The target is superoxide dismutase from Halobacteria.

Target sequence: MNDENKATPLPAASRRSFLQATGVTAGLVGIGAPTAIADTNDEAATTTMTYELPPLPYEYDALEPSIDARIMELHHDKHHQGYVDGANAALESLAEMRQSGNFDDVKSVKRDLSFNLSGHVNHSVFWQNMSPDGGGEPDGTLADAIDEHFGSFDGFKQDFSAAAKNVEGSGWGMLVYDHVADKPIVIQAENHNDIGVQGSTPLLVLDVWEHAYYLQYENSRGEYVDNFWNVVNWDDVAERYEVAREANVFGEC

Starting minibinder: QREFDLEKEQDEIFKAAKQAFENGEDDELEEILEEFEDYLGNYTITERQAERVENFMELLEDYFER

The predicted pose of the binder on its target:
Amino acid sequence: MNDENKATPLPAASRRSFLQATGVTAGLVGIGAPTAIADTNDEAATTTMTYELPPLPYEYDALEPSIDARIMELHHDKHHQGYVDGANAALESLAEMRQSGNFDDVKSVKRDLSFNLSGHVNHSVFWQNMSPDGGGEPDGTLADAIDEHFGSFDGFKQDFSAAAKNVEGSGWGMLVYDHVADKPIVIQAENHNDIGVQGSTPLLVLDVWEHAYYLQYENSRGEYVDNFWNVVNWDDVAERYEVAREANVFGEC
Amino acid sequence: QREFDLEKEQDEIFKAAKQAFENGEDDELEEILEEFEDYLGNYTITERQAERVENFMELLEDYFER
């Protein structure tokens, strides 16, 4: 039986989601009036918003011509803000479930948390991973680790670029610190939270969702990936590497 | 029988929408985006393709917002 011949036509929810995404997000509206929680001064029961949109460390146009200012503005101010709002909303909903004892929606809310919090984490790293003064190659202990585990910087760059270019649909190419083996590895994520690796810490992340590049590169994801190397902030990646490799997450790895 | 090529369809709609936007033709732009969504509804697509289309249409609306 050919399941692809039975693939669902565009669902009616796609049309509603399309209209809602332009500023009438039900989740955001529902959280926009959290009067019961926002008004409390009870630090033990419910806390304030856990996640916040970090400021960009540079102007919107700072990464041109590698990434256009309009992309940076939309990507940071709308998309990343949405992930922050969704993650906070999920936490608030879970707190309400614990108070009521009603967990009927727990599966849906945990999925929302996973998606939105992962989106928030990856974008937070992404902005810091780039700089108007970026590009070139790493030095120091990060460069030594790349040579040891990937053979060369060029070998690493090919590995990472292939991972990013070959993400199926929306996702990420990622260099992570593998705390089990105590070394950097290259992985992919689908969306923000799928096919990732537990026990890892992001070091260098490249967003290949269409919202990251399409307004400038159109269907040329590969060209976007190639131009990313011109803006990589190797100082940030190196600092993340040092912090990660000093963490004793698993004891004796 | 020809397979549905989502990437080709995205390229064509983006070019058409961009031209309408640059010409200040707001009614035509809205019509292009609505017709594209209806057009794709005539194909059998995977759930993953449907998600990608949904995200792409949101992106176009944000990009062409006045």

All structures and effects on binding here are a prediction model's informed guesses, and none was measured.

The first mutant was E3A/I45Q/N55D. Binder E3 and I45 sat in loops with no lasting hold on the target, while N55, in helix 3, only grazed target S170 and W209. Predicted binding was improved, and this mutant became the reference. A3 and Q45 stayed out of the interface, but D55 hydrogen bonded to target H79 and H211 and packed against W209 and H211. The binder also shifted, adding a backbone hydrogen bond between its Q10 and target Y214, a salt bridge from its E47 to target R111, and a hydrogen bond from its R48 to the backbone of target S170. A carboxylate is a good hydrogen bond acceptor for histidines, so N55D was the likeliest contributor, although it was never tested alone.

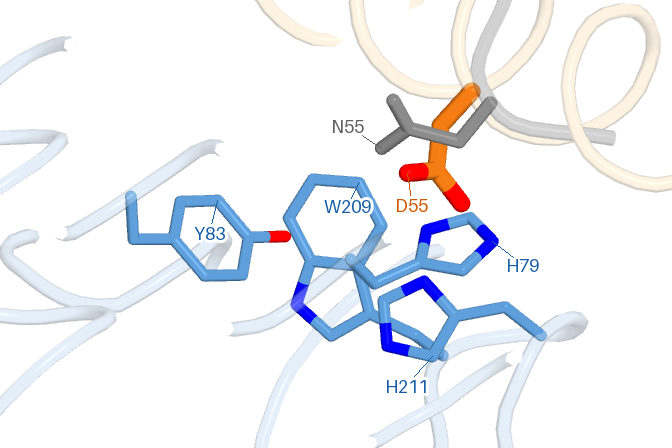
N55D near target H79, Y83, W209 and H211, with the old binder laid onto the new pose (old side chain gray, new one orange, target residues blue). The close-ups each come from a single predicted structure, whose polar contacts are dashed; the text follows the consensus of the predictions, so the two can differ.

Next came E34P, at a position in binder helix 2 that had no consistent contact with the target. It ranked far worse than the reference, and the model could not place the binder with confidence. Proline lacks the backbone NH that a helix needs for its hydrogen bonds, so it probably disrupted the fold that supports the binding surface.

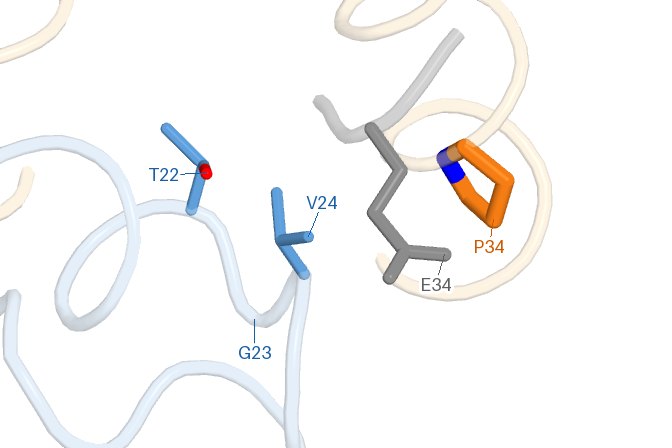
E34P laid onto the earlier pose, with target T22, G23 and V24.

E61V replaced a glutamate in binder helix 3 that had no stable target partner in the reference. Predicted binding was essentially unchanged, so the reference stayed. V61 found no partner either. The pose shifted to bring binder E34 against target R15 and binder E51 against target F115, with no evident benefit.

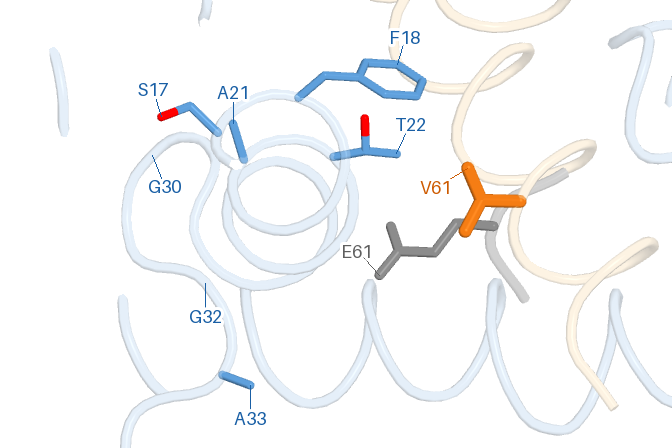
E61V with nearby target residues, including S17, F18, A21 and T22.

F56S/D62T/Y63S changed three contacting residues in binder helix 3. F56 had packed on target E210 and Y214, D62 on L74, and Y63 on R70 and L215. The combination was predicted to be strongly deleterious, and no reliable pose emerged. Small polar side chains cannot cover the surface that aromatic rings do, so lost packing was a plausible cause, but the blame could not be divided among the mutations.

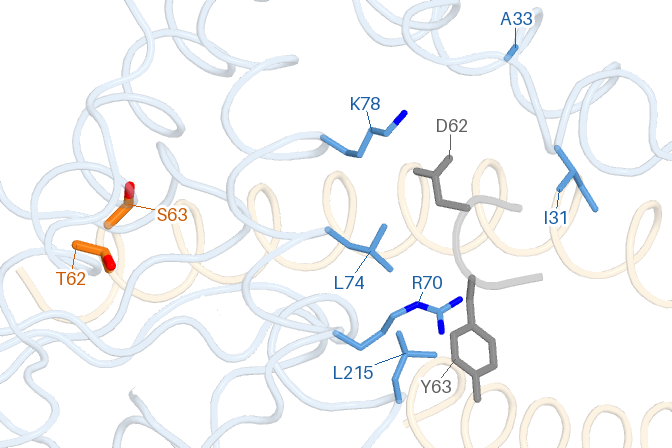
D62T and Y63S laid onto the earlier pose, with target residues including R70, L74, K78 and L215.

A50Q put a longer, polar side chain at a spot in binder helix 3 that made no regular contact with the target. It was predicted to be neutral and was not kept. The pose moved, but Q50 did not engage the target, and the position seemed simply to have room for either residue.

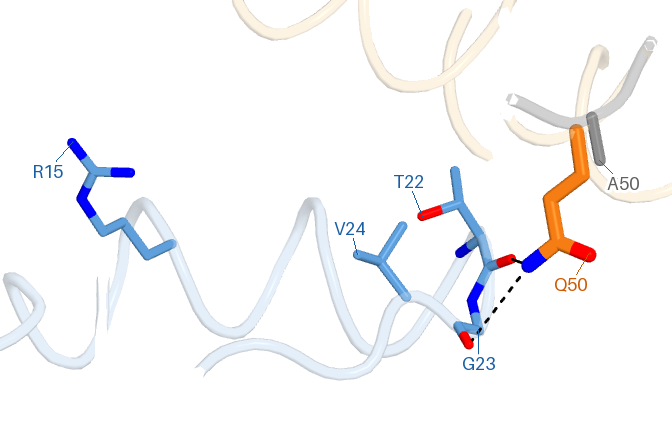
A50Q with target R15, T22, G23 and V24.

In D26K/E61L/Y63E, binder D26 (helix 2) and E61 had no persistent target contacts, whereas Y63 had rested against target R70 and L215. Predicted binding was sharply reduced, with no trustworthy pose to inspect. Since position 61 had already tolerated a hydrophobic valine, suspicion fell mainly on Y63E: glutamate might pair with an arginine, but it is a poor substitute for a ring lying on a leucine. The other mutations, including the charge reversal at 26, could not be ruled out.

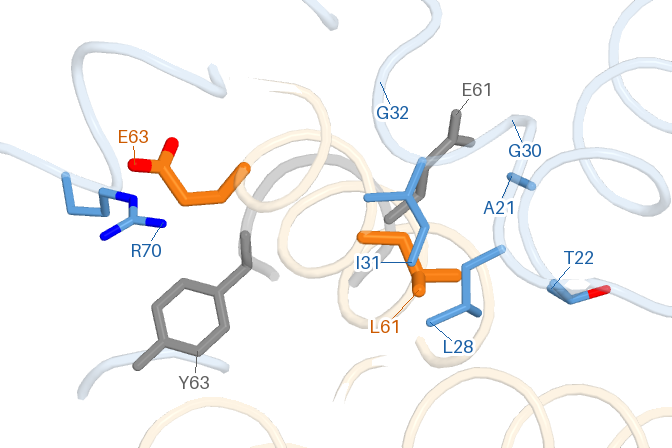
Y63E and E61L laid onto the earlier pose, with target residues including A21, T22, I31 and R70.

K15R swapped one positive residue for another in binder helix 1, where the lysine had only brushed target E218. This mutation was expected to help, and it was carried into the new reference. In the adjusted pose, binder R15 packed against E218 and formed a salt bridge with it. Arginine reaches a little farther than lysine and offers a broad, flat group of hydrogen bond donors, which probably let it hold the carboxylate more steadily.

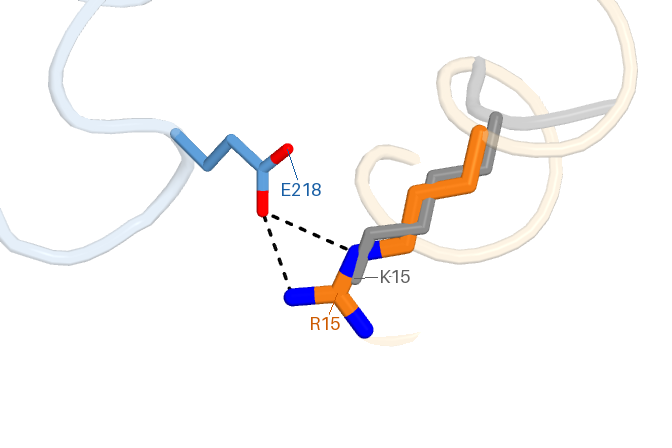
K15R and target E218.

F56M then changed, on its own, the binder phenylalanine that lay on target E210 and Y214. The mutant ranked far below the reference and had no dependable pose. Methionine is hydrophobic and fairly large, so hydrophobicity alone was apparently not enough. Together with the earlier mutant containing F56S, this suggested that the site needs a flat, rigid ring against Y214.

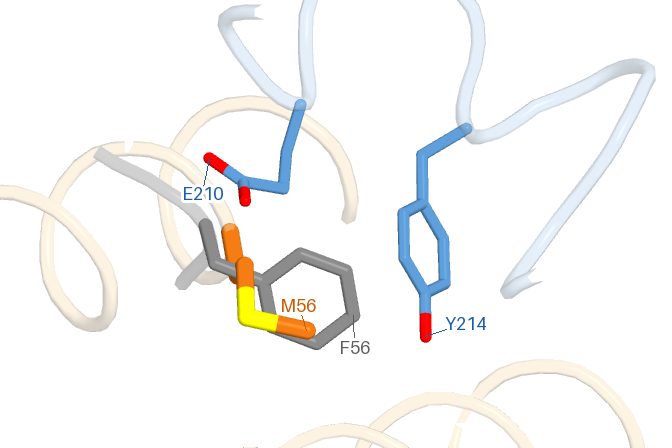
F56M with target E210 and Y214.

E58W placed a large aromatic residue in binder helix 3, where the glutamate had made only glancing contact with target L19. It was expected to hurt a great deal. W58 did pack on target K78 and H79, and the shifted pose brought binder E51 against target F115, so the added contacts did not explain the result. One possibility is that the bulky indole crowded the polar site where binder D55 met H79.

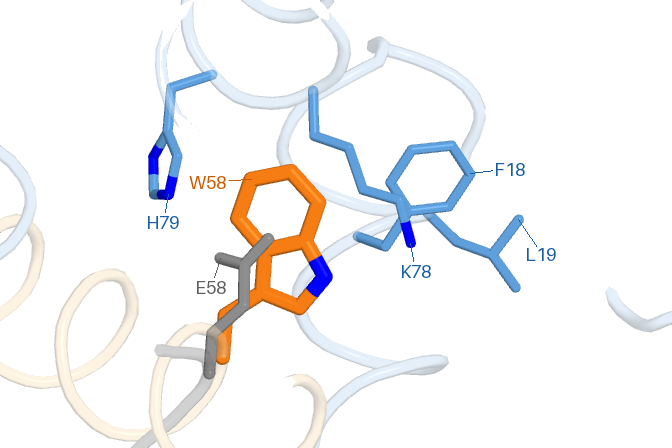
E58W with target F18, L19, K78 and H79.

Q10M/R48Q/E58Q involved both contacting helices of the binder. Q10 had hydrogen bonded to target E210 and packed on Y214, with a backbone hydrogen bond there too. R48 had formed a salt bridge with target E190, packed on E190 and N191, and hydrogen bonded to the backbone of E168 and S170. E58 had scarcely reached target L19.

The mutant ranked worse. M10 merely packed on E210, Q48 packed on N191 and hydrogen bonded to target D194, and Q58 just skimmed target R16. As the pose moved, binder D11 lost its bond to the backbone of target N219, and binder R52 came close to the like charge of target R221. The lost polar interactions at 10 and 48 probably outweighed the replacements, though this mutant could not show which mattered more.

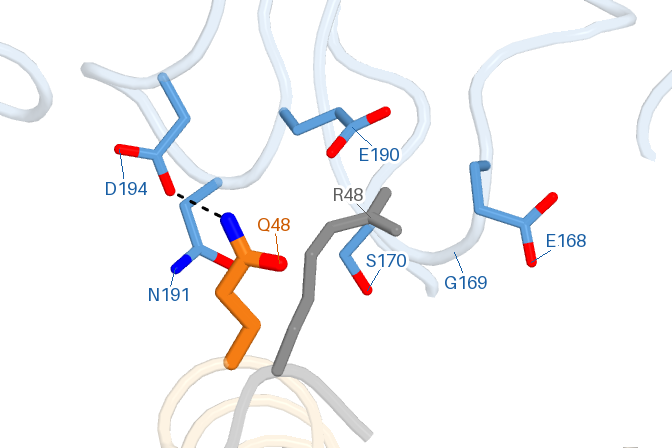
R48Q with target E168, G169, S170, E190, N191 and D194.

D11G removed a side chain from binder helix 1 that had hydrogen bonded to target Y214 and N219 and packed on N219, while sitting near the negative charge of E218. Predicted binding was reduced. G11 retained only the backbone hydrogen bond with Y214, and the pose shifted. The aspartate's bonds seemed to be worth more than any repulsion from E218, and glycine may also have loosened the helix.

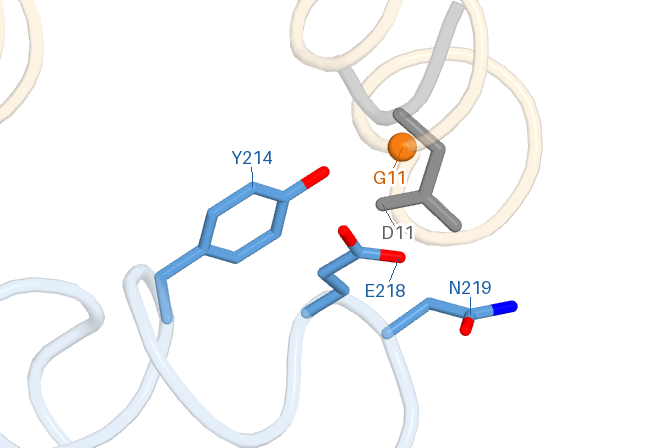
D11G with target Y214, E218 and N219.

E7D shortened by one methylene a helix 1 residue of the binder that had packed on target N219. The change was predicted to be deleterious. D7 no longer packed there, and its charge sat close to that of target E210. In the altered pose, binder Q10 lost its hold on target Y214 and binder D11 lost its bond to the N219 backbone. Glutamate's extra length probably allowed it to reach N219 while keeping its charge clear of E210.

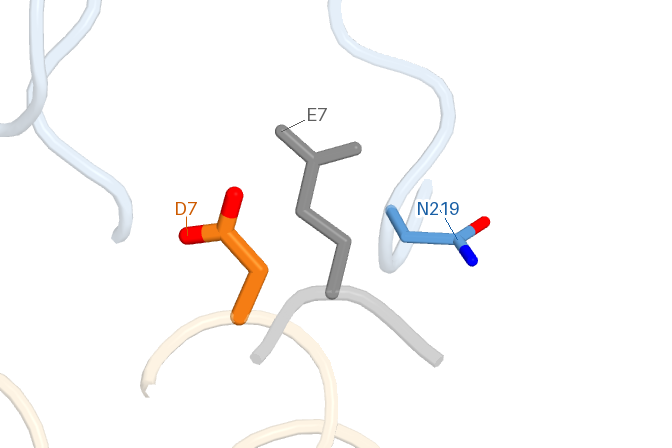
E7D and target N219.

E61R reversed the charge of a binder residue that, in the current reference, lightly touched target L19. The mutant ranked better and took over as the reference. R61 had no steady contact with the target, but the pose shifted and binder Q10 gained a hydrogen bond to target N219. The contacts at 61 did not account for the gain. Valine had been neutral here in an earlier reference, so removing the acid seemed insufficient; adding a positive charge between two acidic proteins, or stabilizing the helix, might have made the difference.

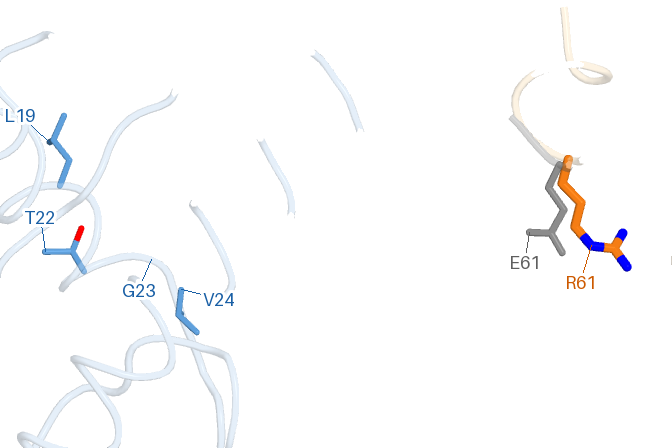
E61R with target L19, T22, G23 and V24.

Y39T exchanged an aromatic residue in binder helix 2, with no sustained target contact, for a small branched one. Predicted binding was reduced. T39 also stayed off the target, so the interface offered no explanation. The tyrosine may have helped pack the binder's own helices, and threonine is a relatively poor helix former.

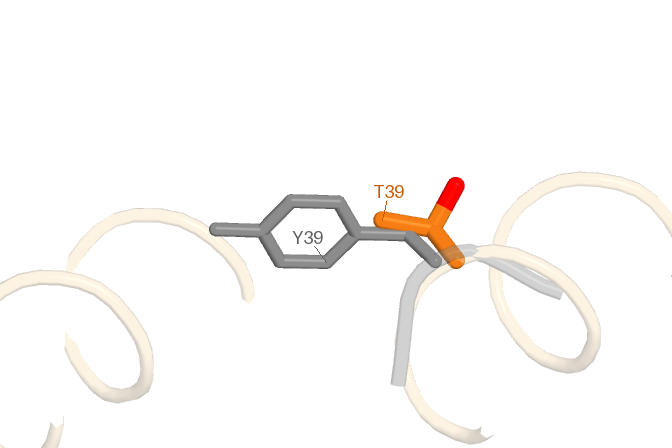
Y39T, with no target residue close enough to be drawn.

Q10L changed the binder glutamine that by now hydrogen bonded to target E210 and N219, packed on Y214 and shared a backbone hydrogen bond with it. This mutation was expected to hurt. L10 only packed on E210, and in the shifted pose binder E7 lost its contacts with N219 while binder D11 lost its bond to that residue's backbone. As with methionine earlier, a nonpolar side chain could not replace the amide's hydrogen bonds, which seemed to hold the neighboring residues in place as well.

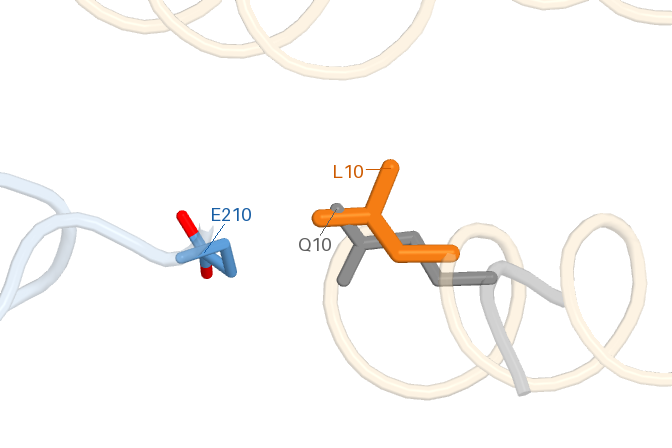
Q10L with target E210, the old binder laid onto the new pose.

The best design overall was therefore E3A/K15R/I45Q/N55D/E61R. It ranked far better than the starting binder, and its interface was predicted with confidence.

Final sequence: QRAFDLEKEQDEIFRAAKQAFENGEDDELEEILEEFEDYLGNYTQTERQAERVEDFMELLRDYFER

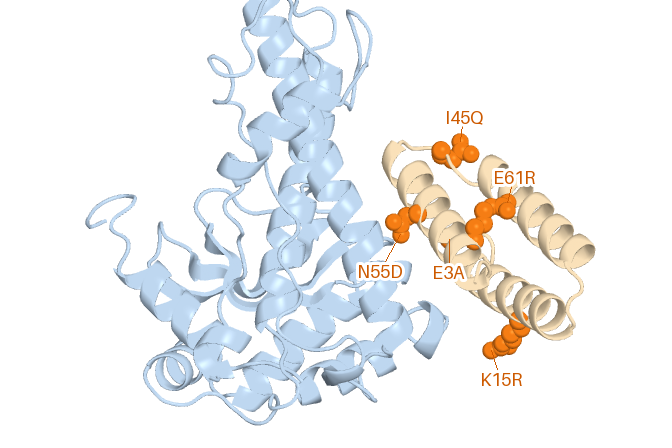
The final complex, with the target pale blue, the binder pale orange and the side chains that differ from the start as orange spheres.

For this target, the predictions favored a binder that surrounds Y214 and L215 with packing residues and meets the neighboring polar groups precisely. On binder helix 3, that meant an aromatic F56 on target Y214 and E210, and probably an acidic D55 at target H79 and H211. On binder helix 1, it meant the length of E7, the amide of Q10 and the carboxylate of D11 around target E210, Y214 and N219, plus an arginine at 15 for target E218. Arginine at 61 was favored too, without a direct contact.

Binder R48 paired with target E190, and binder Y63 packed on target R70 and L215; both looked worth keeping, though they were changed only in combinations. Binder F14 and L59 on target L215, and the salt bridges from binder R52 to target E210 and binder D62 to target K78, were part of the modelled interface but were never tested individually.

The predictions argued against replacing the ring at binder position 56, making 10 nonpolar, shortening 7 or 11, and putting tryptophan at 58. They also disfavored proline at 34 and threonine at 39, which suggests that helix 2 needs to stay intact even where it does not touch the target.